User: What chemical problem does this site on a DNA alkylation repair enzyme pose for a minibinder?

Reply: Its helices mix aromatic and aliphatic side chains with lysines and arginines, so a binder must cover oily surface while accommodating positive charge. All structures and binding effects here come from computer prediction, not experiment.

User: These are the sequences.

Target: MALLPAIRQEADDDRNYVKKAVNWALRNIGKRNVNLNKKAIETAREVQKMDPRSAKWIAFDAIRELTSEAVQERLQKKR

Starting binder: MSLKEARKKVKREYDKIFRLMVELAYILFSLADEEGDEEGEDEILDGLDTLADILSDMEDEALEYIARLKARRQ

Predicted structure:
């Protein structure tokens, strides 16, 4: 199973450590390159819809970082 | 091996590395949560973030090297 679909599958889990691992994965996979950034943001938006409390923490934090000027400028350099 | 194929293989190997990093995160965050070890959890997170940055930089350098070889051969 591709990495981001597997992360999405785990995002419905309410256990604290699963939520932290999902957030970590979205942030760090989405910083690798432009294509993965787009896919990770898309995944985070899907997670945002699953569970309001969990989705808010996981998705908001990940989207904020992945759309930030710092990350986007670094990714433009990578192409 | 062709440069096009080398580039694809580098990306695939880094996908595997990041998948293993996610597995480590599950294991270590689970242990910290079981122990109620907030300080240990923070140290784990910091370490995993740092390692991810290093691996991403290494991936970038590998791909840039392949790009330089492609330019040199033209």
């Amino acid at each position: 199973m591709a990495l981001l679909p597997a992360i999405r599958q785990e995002a419905d889990d309410d256990r604290n450590y699963v939520k932290k691992a999902v957030n970590w994965a979205l942030r760090n996979i989405g910083k690798r390159n432009v294509n993965l950034n787009k896919k990770a943001i898309e995944t985070a938006r899907e997670v945002q819809k699953m569970d309001p409390r969990s989705a808010k923490w996981i998705a908001f934090d990940a989207i904020r970082e992945l759309t930030s000027e710092a990350v986007q400028e670094r990714l433009q350099k990578k192409r | 091996m062709s440069l096009k194929e080398a580039r694809k293989k580098v990306k695939r190997e880094y996908d595997k590395i990041f998948r293993l990093m996610v597995e480590l995160a599950y294991i270590l965050f689970s242990l910290a949560d079981e122990e109620g070890d907030e300080e240990g959890e923070d140290e784990i997170l910091d370490g995993l973030d740092t390692l991810a940055d290093i691996l991403s930089d290494m991936e970038d350098e590998a791909l840039e090297y392949i790009a330089r070889l492609k330019a040199r051969r033209q």

The first round makes binder replacements Phe18→His and Phe29→Leu. Phe18 rests against target Asn28 and Arg32, Phe29 against target Tyr17, Lys20 and Ala21. What happens?

Reply: The pair is predicted to improve binding and becomes the current lead. His18 hydrogen-bonds to target Asn28 and retains Arg32, while Leu29 gives up Tyr17, which binder Asp33 now touches. The new bond or the smaller leucine could be responsible.

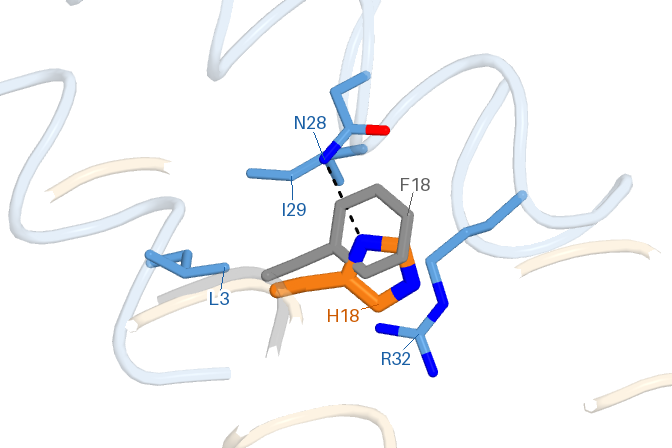
Phe18→His beside target Asn28 and Arg32, with the old side chain gray, the new one orange and target residues blue. In every panel, a dashed line is a polar contact in that particular model; the text goes by what most predictions agree on, which may be fewer bonds.

User: What about Asp15→Tyr and Asp53→Gln? These aspartates form salt bridges with target Arg32 and Arg74, respectively.

Reply: Predicted affinity is far lower, and no reliable binding mode emerges. Removing two charges that complement arginines is a plausible cause.

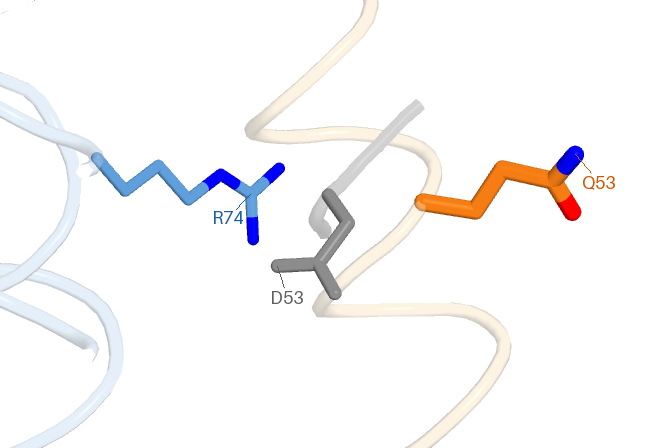
Asp53→Gln near target Arg74, overlaid on the earlier design's pose.

User: Next are Tyr26→Phe and Leu29→Phe, on the first helix. Tyr26 covers target Tyr17, Val18 and Ala21; Leu29 meets target Lys20 and Ala21.

Reply: This variant is expected to be a weaker binder. Phe26 keeps the same partners and Phe29 regains target Tyr17, but binder Val22 loses target Trp24. The bulkier residue at 29 may shift the helix, or the missing hydroxyl may matter.

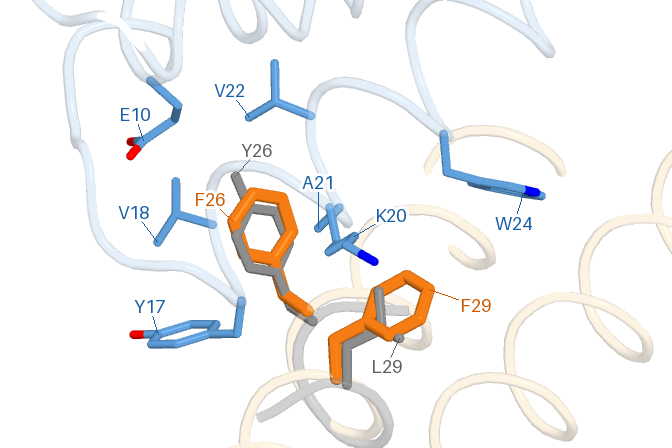
Tyr26→Phe and Leu29→Phe with target Tyr17, Val18, Lys20 and Ala21.

User: And Asp15→Glu with Asp57→Leu, where the aspartates pair with target Arg32 and Arg74?

Reply: They are expected to reduce affinity. Glu15 only grazes target Arg32, and Leu57 finds no lasting partner. Both salt bridges disappear, suggesting that charge helps only when well positioned.

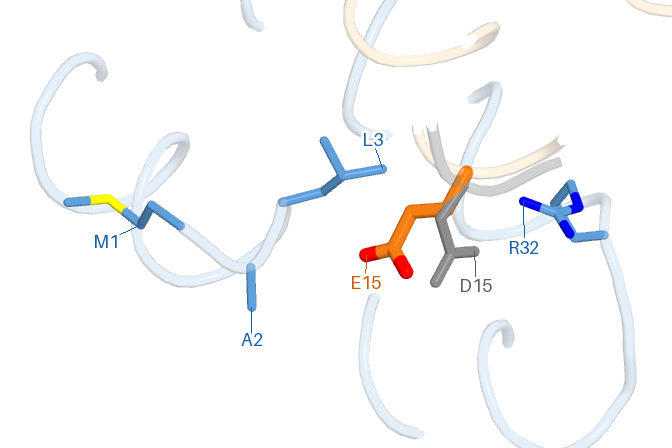
Asp15→Glu near target Ala2, Leu3 and Arg32.

User: How do Asp15→Met, Tyr26→Leu and Asp60→Trp fare? The aspartates bridge to target Arg32 and Lys78, and Tyr26 lies on target Tyr17, Val18 and Ala21.

Reply: The design is predicted to bind worse. Met15 reaches target Ile29, Trp60 leans on target Lys78 and Arg79, and Leu26 loses target Val18. The new packing apparently cannot repay two salt bridges and the ring's coverage.

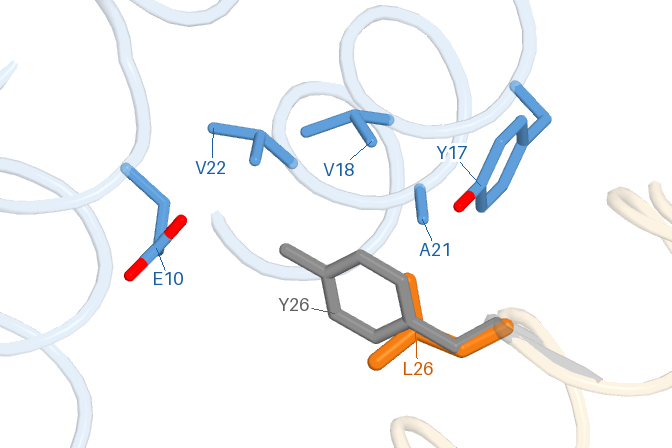
Tyr26→Leu facing target Tyr17, Val18 and Ala21.

User: On the second helix, Glu41 pairs with target Lys20 and Ser56 hydrogen-bonds to target Lys78. What of Glu41→Met and Ser56→Asn?

Reply: Predicted affinity is higher, making this the current lead. Met41 settles against target Tyr17, Asn56 makes only glancing contacts, and binder Glu38 takes over the bridge to target Lys20. The design thus seems to gain nonpolar packing while keeping that lysine paired.

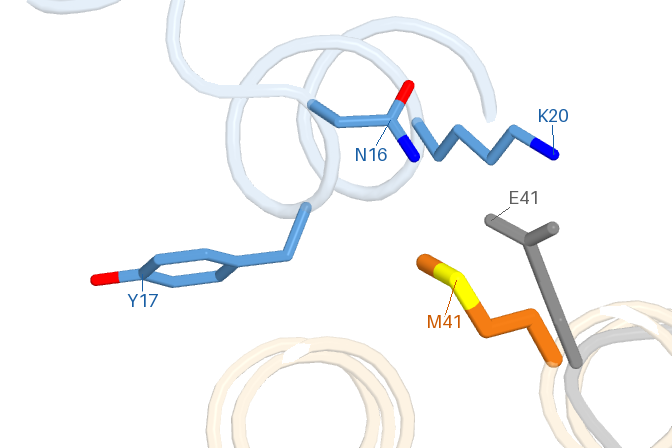
Glu41→Met beside target Tyr17 and Lys20.

User: Suppose His18→Phe and Leu29→Phe follow. His18 bonds to target Asn28 and touches Arg32; Leu29 sits on target Lys20 and Ala21.

Reply: Together they are predicted to impair binding severely. Phe18 keeps only target Arg32. Phe29 adds target Tyr17, but binder Met41 moves from that ring to Lys20, and binder Glu38 loses its bridge. Phe29 may be crowding out the methionine.

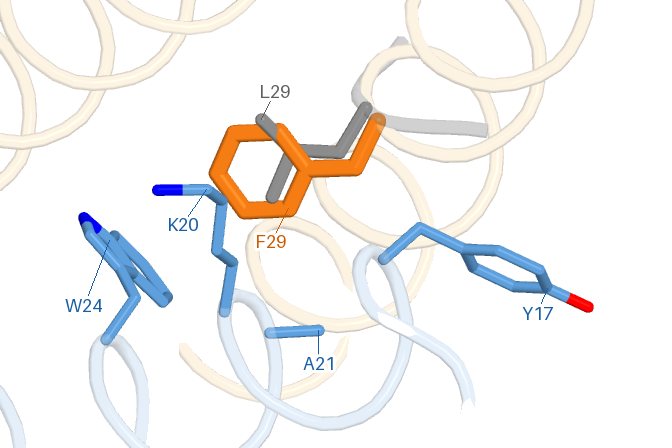
Leu29→Phe among target Tyr17, Lys20, Ala21 and Trp24.

User: What about Val22→Ile and Leu48→Met? Both old residues contact target Trp24, and Val22 also meets target Leu3 and Ala25.

Reply: These replacements are expected to reduce affinity. Both positions keep their partners, so the contacts do not explain the decline.

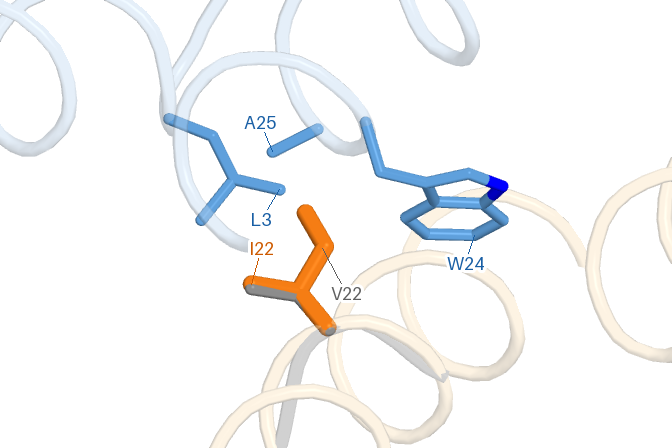
Val22→Ile against target Leu3, Trp24 and Ala25.

User: Then come Leu48→Tyr and Asp57→Ala, at residues touching target Trp24 and bridging to target Arg74, respectively.

Reply: The result is expected to be a much weaker binder. Tyr48 still meets the tryptophan, but Ala57 has no stable contact. The lost salt bridge, an awkward fit for the larger ring, or both could account for it.

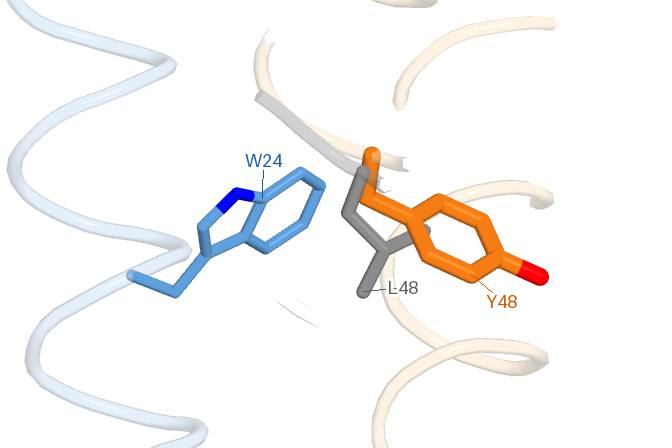
Leu48→Tyr next to target Trp24.

User: How about Asp15→Glu with Leu48→Val? Asp15 still pairs with target Arg32, and Leu48 with target Trp24.

Reply: Predicted affinity is much lower, with no trustworthy placement of the binder. Glutamate may misplace the charge, while valine is shorter and less suited to helices than leucine.

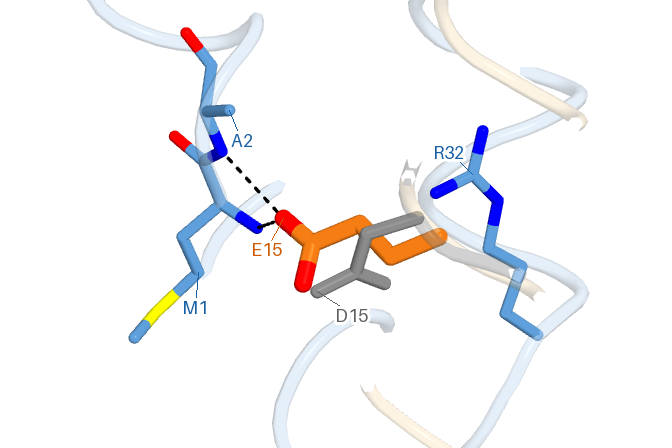
Asp15→Glu near target Met1, Ala2 and Arg32.

User: Consider His18→Phe, Leu45→Asp and Glu59→Thr. His18 engages target Asn28 and Arg32, Leu45 touches target Lys20 and Trp24, and Glu59 bridges to target Arg32.

Reply: The trio is expected to enhance affinity and becomes the current lead. Phe18 now nestles among target Leu3, Trp24, Asn28 and Ile29, and Asp45 forms a salt bridge with target Arg27. Binder Tyr14 and Thr59 rest against target Arg32, which loses its bridges to binder positions 15 and 59. Phe18 fits differently than in round seven, so its value probably depends on the accompanying residues.

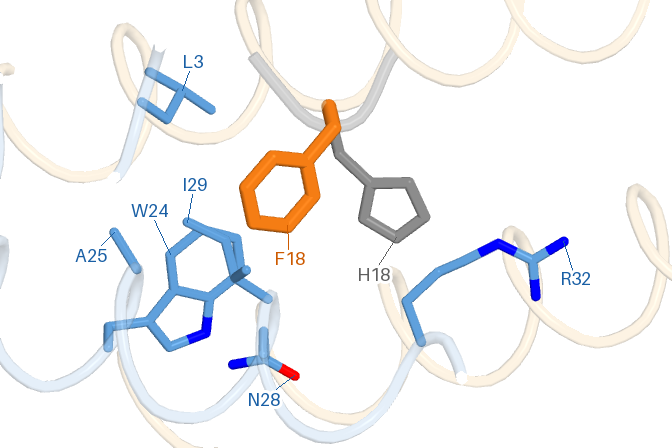
His18→Phe among target Leu3, Trp24, Asn28 and Ile29.

User: What do Ala25→Asp and Asp49→Glu do? Binder Ala25 brushes target Trp24, while Asp49 hydrogen-bonds to target Trp24 and Asn28 and pairs with Arg27.

Reply: This design is predicted to bind far worse. Glu49 bridges to target Arg27 and Lys31, but loses both hydrogen bonds and approaches the like-charged target Glu65. Asp25 presses a charge against the tryptophan. Both changes look chemically costly.

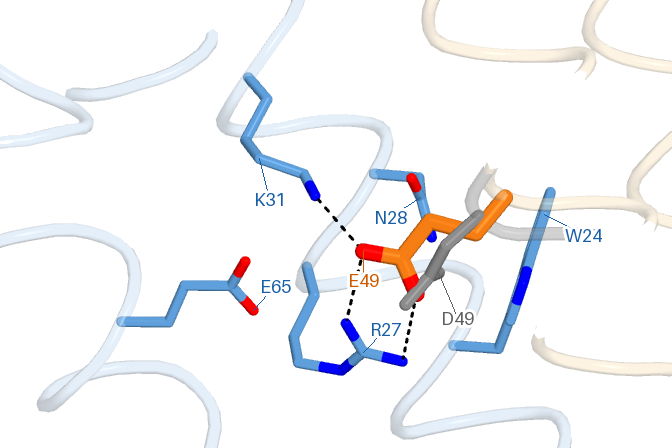
Asp49→Glu with target Trp24, Arg27, Asn28, Lys31 and Glu65.

User: And Tyr26→Leu with Leu48→Arg? Tyr26 spans target Tyr17, Val18 and Ala21, and Leu48 adjoins target Trp24.

Reply: They are expected to reduce affinity sharply, and the binder's position becomes uncertain. Leucine offers less surface than tyrosine, and arginine may be repelled by this positively charged site.

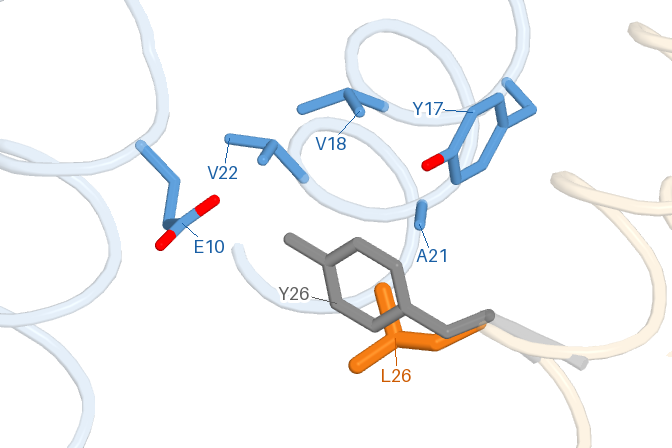
Tyr26→Leu near target Tyr17, Val18 and Ala21, superimposed on the earlier design's pose.

User: Take Asp15→Ala, Asp33→Gly and Ala52→Leu. Asp15 now just skims target Met1, Asp33 bonds to target Asn16 and touches Tyr17, and Ala52 meets target Asn28.

Reply: A far weaker binder is expected. Ala15 makes little contact and Gly33 loses the hydrogen bond. Leu52 reaches target Trp24 while binder Phe18 loses it, suggesting competition for space. Glycine may also loosen the helix.

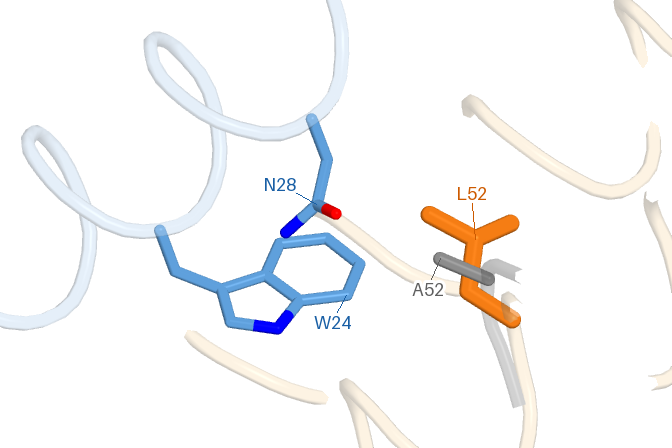
Ala52→Leu beside target Trp24 and Asn28.

User: What about Val22→Ile, Tyr26→Asn and Asp49→Leu? Val22 lightly touches target Trp24 and Ala25, Tyr26 covers target Tyr17, Val18 and Ala21, and Asp49 engages target Trp24, Arg27 and Asn28.

Reply: The set is predicted to impair binding greatly, leaving no dependable pose. A likely reason is that asparagine cannot cover the nonpolar patch and leucine cannot make aspartate's polar bonds.

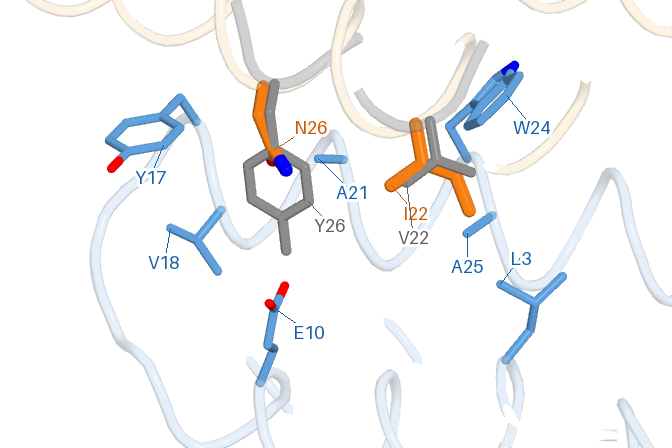
Tyr26→Asn and Val22→Ile near target Tyr17, Val18, Ala21, Trp24 and Ala25.

User: How do Asp33→Leu and Leu63→Asn compare? Asp33 bonds to target Asn16 and touches Tyr17; Leu63 hardly reaches target Arg32.

Reply: Predicted affinity is far lower, and the arrangement of the complex is unresolved. Leu33 cannot supply the side-chain hydrogen bond, and Asn63 might destabilize the binder's helix.

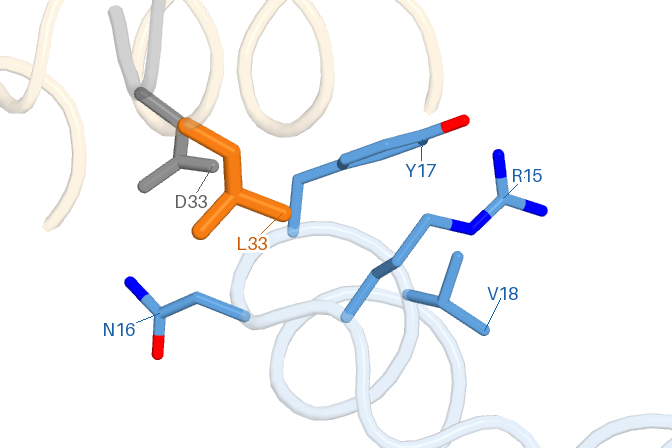
Asp33→Leu near target Asn16 and Tyr17, placed on the earlier design's pose.

User: Which design is best overall?

Reply: The one from round eleven, which is predicted to bind far better than the start and has a confidently modelled interface. It carries Phe29→Leu, Glu41→Met, Leu45→Asp, Ser56→Asn and Glu59→Thr, with Phe18 restored.

Final binder: MSLKEARKKVKREYDKIFRLMVELAYILLSLADEEGDEEGMDEIDDGLDTLADILNDMTDEALEYIARLKARRQ

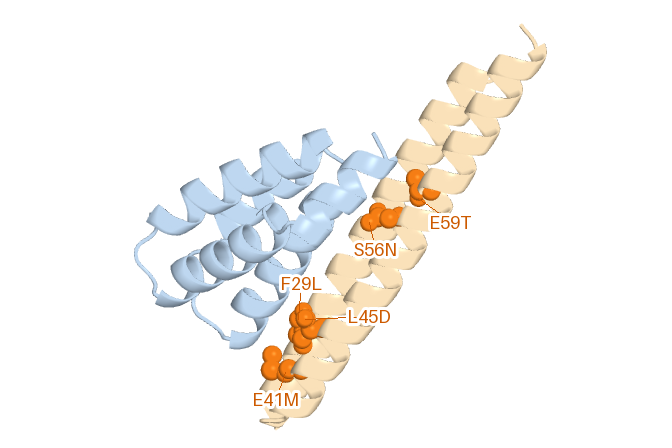
The final complex, with the target pale blue, the binder pale orange and side chains differing from the start as orange spheres.

User: What does this target want from a binder?

Reply: The predictions favor two nonpolar patches edged by well-placed acids, although no replacement is tested alone. Binder Phe18, Met21 and Leu48 surround target Trp24. Aromatic Tyr26 and aliphatic Leu29 and Met41 cover the patch formed by target Tyr17, Val18, Lys20 and Ala21.

Short acidic side chains supply the polar contacts: binder Asp49 with target Trp24, Arg27 and Asn28, Asp45 with target Arg27, Asp33 with target Asn16, and Asp60 with target Arg32 and Lys78.

The predictions discourage replacing binder Tyr26 or Leu48, restoring phenylalanine at 29, adding charge at 25 or bulk at 52, and lengthening or removing the aspartates at 15, 33, 49 and 57.